# A helical minibinder on a charged protein surface

The surface this binder covers is formed by helices and the exposed edge of a strand. It has a nonpolar centre, with mostly acidic side chains on one flank and basic ones on the other. It belongs to the cytotoxic translational repressor of a toxin-antitoxin stability system from candidate division MSBL1.

Target sequence: MSESGPRKSVDIEVTSFFDSDAQDIADRHPEDWKRLSRALRRYERTGRGDIEKVSGTDNEIYRFKASRGLPRIFLLRAEGIEYLIGLEKRRTAYARHVLERMDDRAAEMLGVLDEEEP

Starting binder sequence: MDKEKAAKVFKIIKQVAKEFAKQAPGYRAALKELEEAIANTTDPKERKRLIKLYDRVYLNLRFRYTLFFFEVLDALEEQ

Predicted starting complex, target first:
């Protein structure tokens, strides 16, 4: 199913994984953090952004590119929500060990979501 | 200072604050319900689950404050 016209808003939630990754950037590179936040808000409101599905993972993970040179944001899509599960520097965001780590985070998050259901 | 510019900035900030005000009460209500549930459960496994959920809801409320803050800054910096 595809949408015609303006893209639909996206439900975004953060995880402790993303918050932990983001602390260094928020502290040391506040302008980059501001730019990331702006891009996330635009994506949330409009569904528009440079987003690609990650290949070679067991879980439905996406990589969001806010801007050239900025860190990449990793998303897990589950139950109609997009969970922010990681933030990784551009240089390493495509490395196998990072993708494996994001897959591990996604699996842990899905386990948490299963526990929250009655 | 340009009064017309100041009026435009204030209008944008009011709109951003209005959008934020729609979301924040829902998060606060959820946190209150979770506090009560945590206090009332006797099952240690269930209490641990509820505390994890509480922490995630709190984290998302904080994230919403972050987004709101930057939208306000954007409106101010456009001048």
């Amino acid at each position: 199913m595809s949408e015609s016209g303006p893209r639909k808003s996206v439900d975004i939630e953060v995880t402790s994984f993303f918050d932990s990754d983001a602390q260094d950037i928020a502290d040391r590179h506040p302008e980059d953090w501001k730019r990331l936040s702006r891009a996330l808000r635009r994506y949330e409101r409009t569904g528009r952004g440079d987003i690609e599905k990650v290949s070679g993972t067991d879980n439905e993970i996406y990589r969001f590119k806010a801007s050239r040179g900025l860190p990449r944001i990793f998303l897990l899509r589950a139950e109609g929500i997009e969970y922010l599960i990681g933030l990784e520097k551009r240089r390493t965001a495509y490395a196998r060990h990072v993708l494996e780590r994001m897959d591990d985070r996604a699996a842990e998050m899905l386990g948490v979501l299963d526990e929250e259901e009655p | 200072m340009d009064k017309e510019k100041a009026a435009k900035v204030f209008k944008i900030i009011k709109q951003v604050a209005k959008e934020f005000a729609k979301q924040a009460p829902g998060y606060r209500a959820a946190l209150k319900e979770l506090e009560e549930a945590i206090a009332n459960t006797t099952d240690p496994k269930e209490r641990k689950r509820l505390i994890k959920l509480y922490d995630r809801v709190y984290l998302n409320l904080r994230f919403r404050y972050t987004l709101f803050f930057f939208e306000v800054l954007d409106a101010l910096e456009e001048q």

The 79-residue binder meets the target mainly through its second helix. Each trial makes substitutions in the baseline, the best design so far, and is judged against it. All structures and all shifts in binding described here come from computation, with no measurement to confirm them.

## Trial 1: R56K/R62I/E71V

With R56K/R62I/E71V, computed binding goes down sharply. The original residues, all on helix 2, form salt bridges: R56 with target E13 and E116, R62 with target D19, and E71 with target R41 and R45. The variant cannot be placed reliably. Lost charge pairing is a plausible cause, but no single substitution can be blamed.

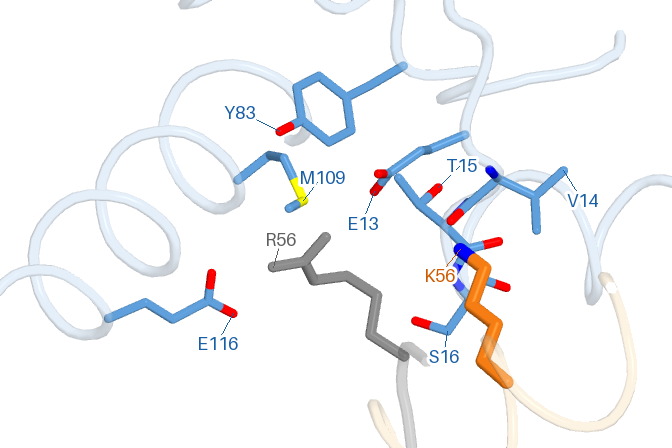
R56K with the variant laid onto the earlier design's pose, showing the old side chain in gray, the new in orange, and target residues including E13, M109 and E116 in blue. Here and below, any dashes link polar atoms that lie close in one sampled model; the description keeps to bonds found in a majority of the models.

## Trial 2: L59H

L59H is predicted to impair binding. The helix 2 leucine rests against target S16 and D19, whereas the histidine variant has no dependable modelled position. A rigid, polar ring may fit here less well than an aliphatic chain.

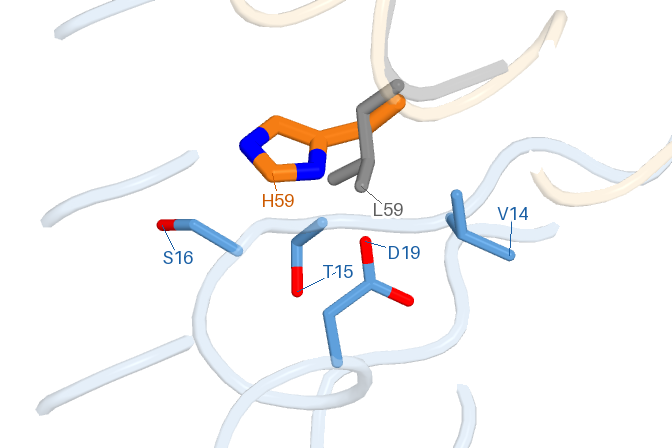
L59H beside target V14, T15, S16 and D19.

## Trial 3: F70L

F70L leaves predicted affinity about the same and is not kept. On helix 2, phenylalanine meets target W33, K34 and S37, while leucine retains only K34. Binder F63 also loses contact with target L40. The ring at position 70 appears dispensable despite its contacts.

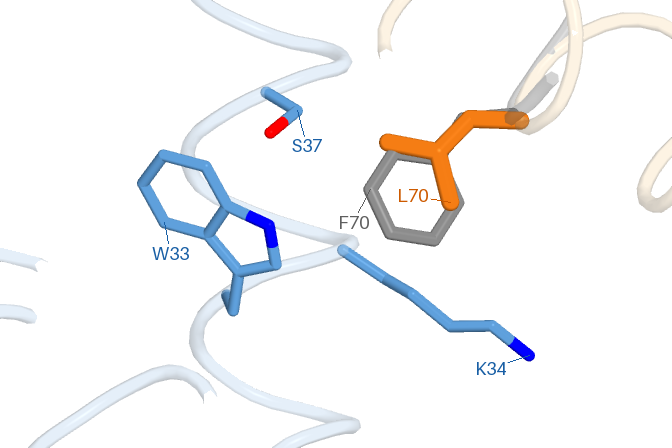
F70L beside target W33, K34 and S37.

## Trial 4: N60M/E71R

N60M/E71R underperforms in silico by a wide margin. Binder N60 hydrogen bonds to the backbone of target V14 on the strand edge, a role methionine is poorly equipped for. Arginine at 71 would bring positive charge toward target R41 and R45. Either could be costly, but the variant's placement is too uncertain to show new contacts.

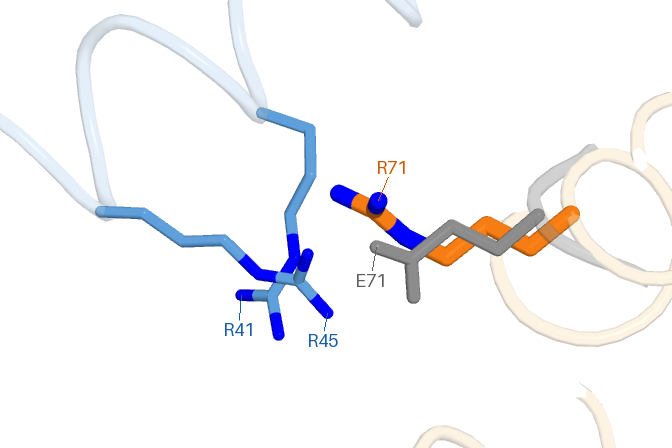
E71R near target R41 and R45, with the variant laid onto the earlier design's pose.

## Trial 5: I12W/L53K

Predicted affinity increases with I12W/L53K, which becomes the baseline. Binder position 12, on helix 1, has no consistent target contact before or after. At 53, on helix 2, both leucine and lysine lie against target E116. Lysine may suit this acidic neighbourhood, although no salt bridge appears and the contacts do not explain the gain.

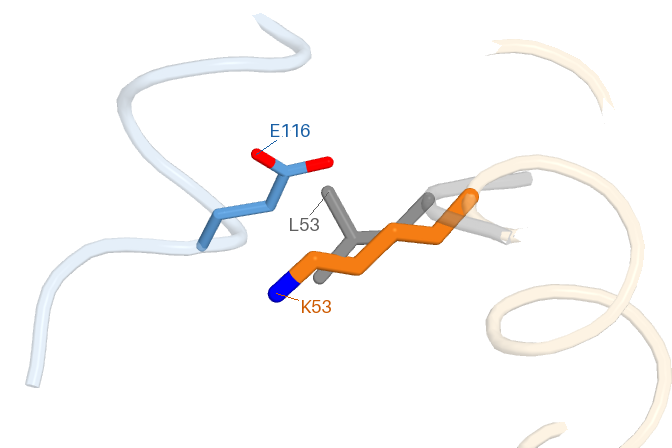
L53K beside target E116.

## Trial 6: L59I/F63W/D74A

L59I/F63W/D74A is predicted to improve binding, and all three helix 2 substitutions are carried forward. Isoleucine at 59 keeps target S16 and D19 and adds V14. At 63, phenylalanine contacts target I12, V14, L40 and L84; tryptophan instead sits against V14, F18, A22 and W33 and hydrogen bonds to D19. Alanine at 74 gives up a salt bridge with target R38.

The indole's combination of broad nonpolar surface and a hydrogen bond donor is an attractive explanation, though this trial does not isolate it.

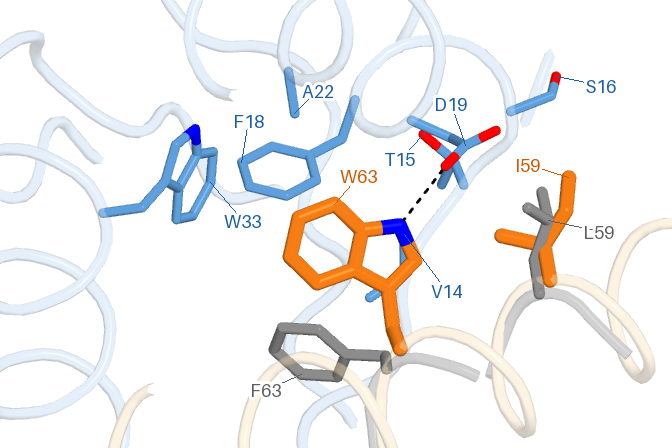
F63W and L59I among target V14, S16, F18, D19, A22 and W33.

## Trial 7: R49K/N60Y

The predicted effect of R49K/N60Y is strongly negative. In the baseline, R49 on helix 2 leans on target E115, and N60 fits against target E13 and V14 while bonding to the backbone. No trustworthy arrangement emerges for the variant. Tyrosine may be too bulky for the strand edge, but R49K could also contribute.

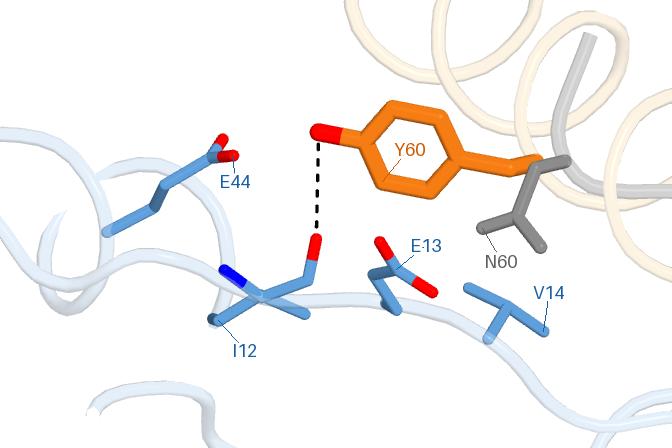
N60Y near target I12, E13, V14 and E44.

## Trial 8: W12F/I59L/R62Q

Computed binding is essentially unchanged by W12F/I59L/R62Q, so the baseline stands. Binder W12 by now contacts target R45, which phenylalanine only grazes. Leucine at 59 covers the same target residues as isoleucine, plus T15. Glutamine at 62 loses the salt bridge to target D19, suggesting that this pair is not essential, unless the other substitutions compensate.

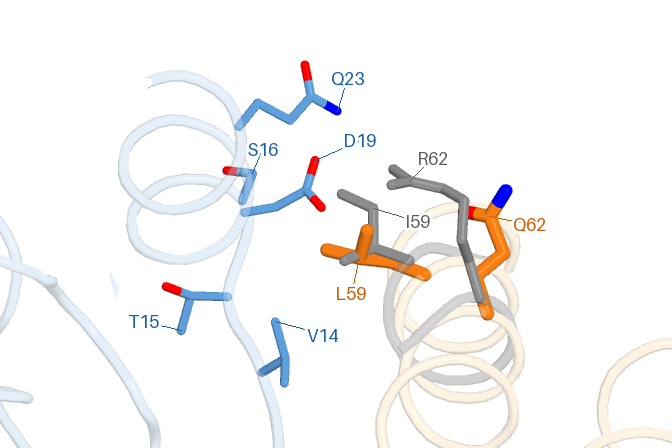
I59L and R62Q near target V14, T15, S16 and D19.

## Trial 9: F70Y/E71W

Predicted affinity decreases with F70Y/E71W. Tyrosine at 70 preserves the contacts with target W33 and K34. Tryptophan at 71 lies against target S37 and R41 and hydrogen bonds to the S37 backbone, but the salt bridges to R41 and R45 disappear. The new contacts probably fail to repay the lost charge pairing, although the two substitutions are not separated.

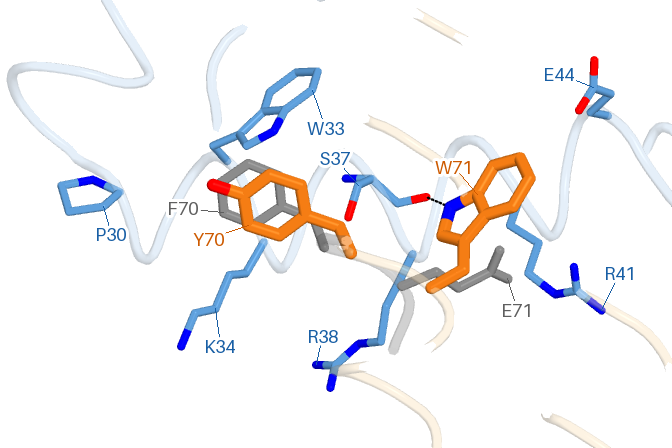
E71W and F70Y beside target W33, K34, S37 and R41.

## Trial 10: I59K

Computed binding goes down steeply with I59K. Lysine only brushes target V14, S16 and D19, where isoleucine sits snugly, and binder W63 loses its hydrogen bond to target D19. No salt bridge forms despite the nearby aspartate. Together with L59H, this suggests that position 59 needs aliphatic packing.

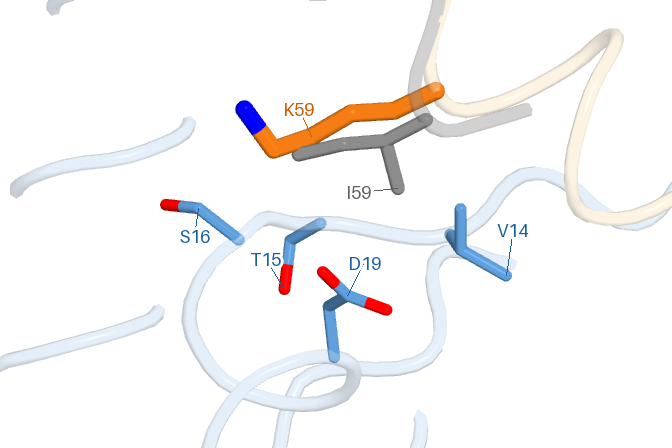
I59K beside target V14, T15, S16 and D19.

## Trial 11: F70G

F70G outperforms the baseline in silico and is carried forward. Glycine hardly reaches target W33 and K34, which the phenylalanine contacts. However, binder T66 and F69 now settle against target W33, with a backbone hydrogen bond from T66, while binder W63 loses contact with it.

Glycine usually costs helix stability, but here removing the side chain may let the target's tryptophan nestle closer to the helix. Leucine presumably leaves too little room for this.

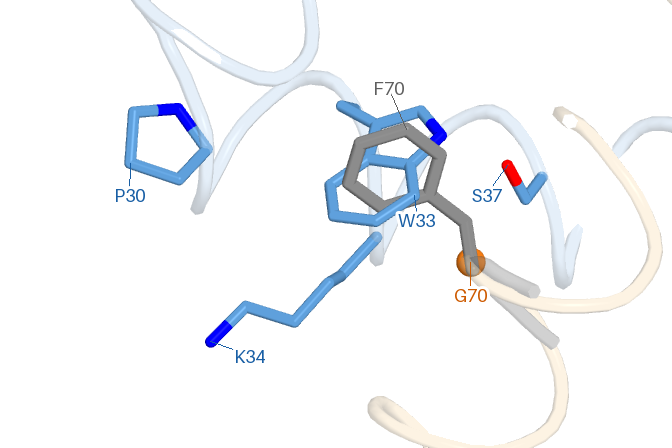
F70G beside target P30, W33, K34 and S37.

## Trial 12: F68Y

F68Y is predicted to impair binding severely. The helix 2 phenylalanine has no persistent target contact, while tyrosine reaches target R41. That added contact does not account for the result. The hydroxyl might disturb the binder's own packing or the surroundings of the target arginine.

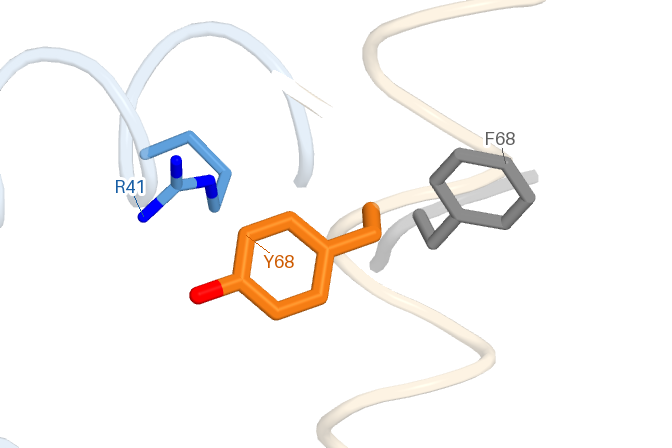
F68Y beside target R41.

## Trial 13: N60A

The predicted effect of N60A is negative. Alanine still touches target E13, but loses both the packing against V14 and the hydrogen bond to its backbone. This single substitution supports the inference that asparagine helps by satisfying an exposed polar group on the strand edge.

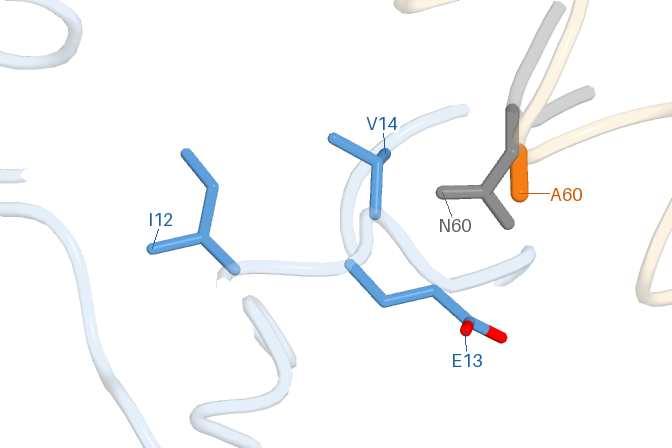
N60A beside target I12, E13 and V14.

## Trial 14: N60Q/A74E

With N60Q/A74E, predicted affinity decreases greatly. Glutamine retains asparagine's contacts, including the bond to the target V14 backbone. Alanine at 74 rests on target K34 and R38; glutamate instead forms salt bridges with R38 and R41. Meanwhile binder E19, on helix 1, loses its bridges to target R41 and R45. The new acid may disrupt an existing charge network, or the longer glutamine may fit poorly.

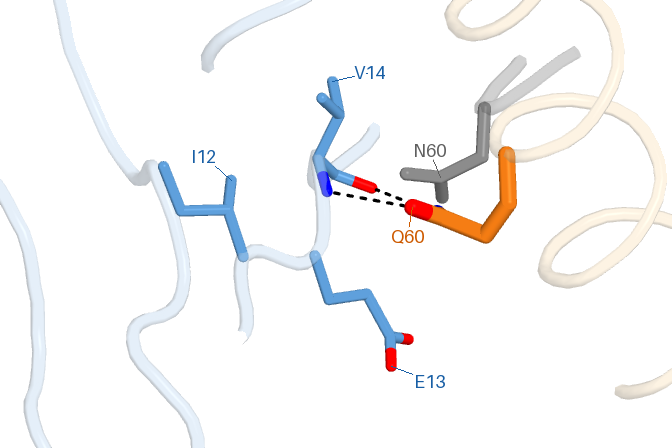
N60Q beside target I12, E13 and V14.

## Trial 15: N60Q/F68Y

N60Q/F68Y underperforms heavily in silico. Glutamine again keeps the backbone hydrogen bond, and tyrosine again meets target R41. Elsewhere contacts shift, with binder I59 leaving target D19 and binder F69 leaving target W33. Since F68Y alone causes a large predicted loss, this trial says little about glutamine itself.

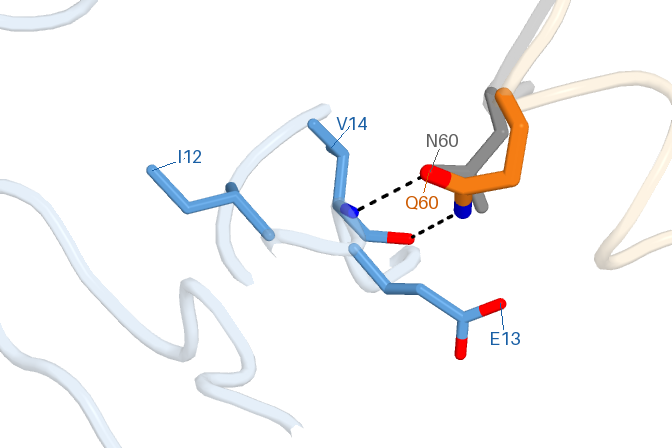
N60Q with target I12, E13 and V14 nearby.

## Trial 16: V16T/W63F

V16T/W63F sends computed binding far down. On helix 1, valine at 16 only skims target R45, whereas threonine hydrogen bonds to target R41. Phenylalanine at 63 keeps target V14 but loses F18, A22 and the hydrogen bond to D19. Losing the indole is the likelier cause, in line with trial 6, though V16T cannot be excluded.

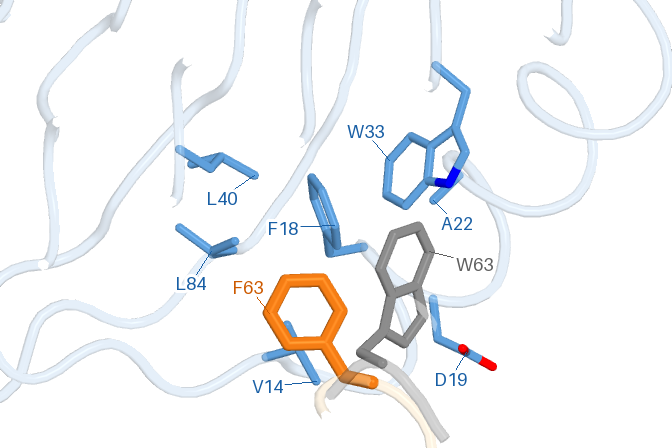
W63F among target V14, F18, D19, A22 and W33.

## The final design

The best design comes from trial 11 and carries I12W/L53K/L59I/F63W/F70G/D74A. Its predicted binding is far better than that of the start, and its interface is modelled with confidence.

Final binder sequence: MDKEKAAKVFKWIKQVAKEFAKQAPGYRAALKELEEAIANTTDPKERKRLIKKYDRVYINLRWRYTLFFGEVLAALEEQ

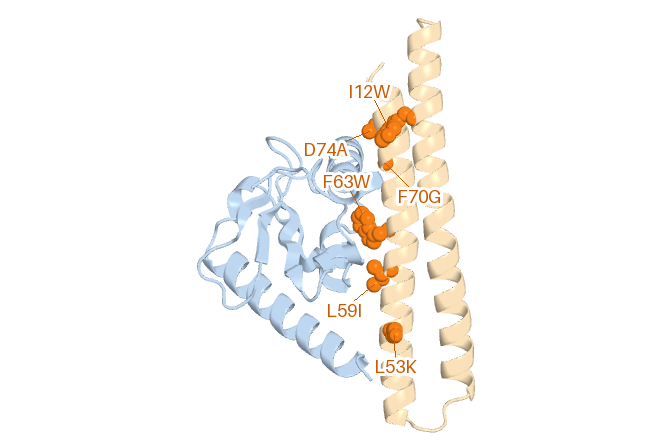
The whole final complex, with the target pale blue, the binder pale orange and side chains that differ from the start as orange spheres.

## What this target wants from a binder

At the centre, the predictions favor isoleucine or leucine at binder position 59 and asparagine at 60, bonded to the target V14 backbone. They also point to tryptophan at 63, spanning target V14, F18 and A22 and bonding to D19, though that evidence comes from combined substitutions. Glycine is preferred at 70, apparently making room for target W33 against binder T66 and F69.

On the flanks, the favored designs match charges. Binder R56 pairs with target E13 and E116, binder R64 with target E44, and binder E19 and E71 with target R41 and R45. The salt bridges at binder positions 62 and 74 seem more expendable.

The predictions argue against histidine or lysine at 59, alanine at 60 and tyrosine at 68. Less directly, they disfavor larger residues at 60, glutamate at 74 and loss of the acid at 71. On this surface, an added contact is best judged by what it displaces.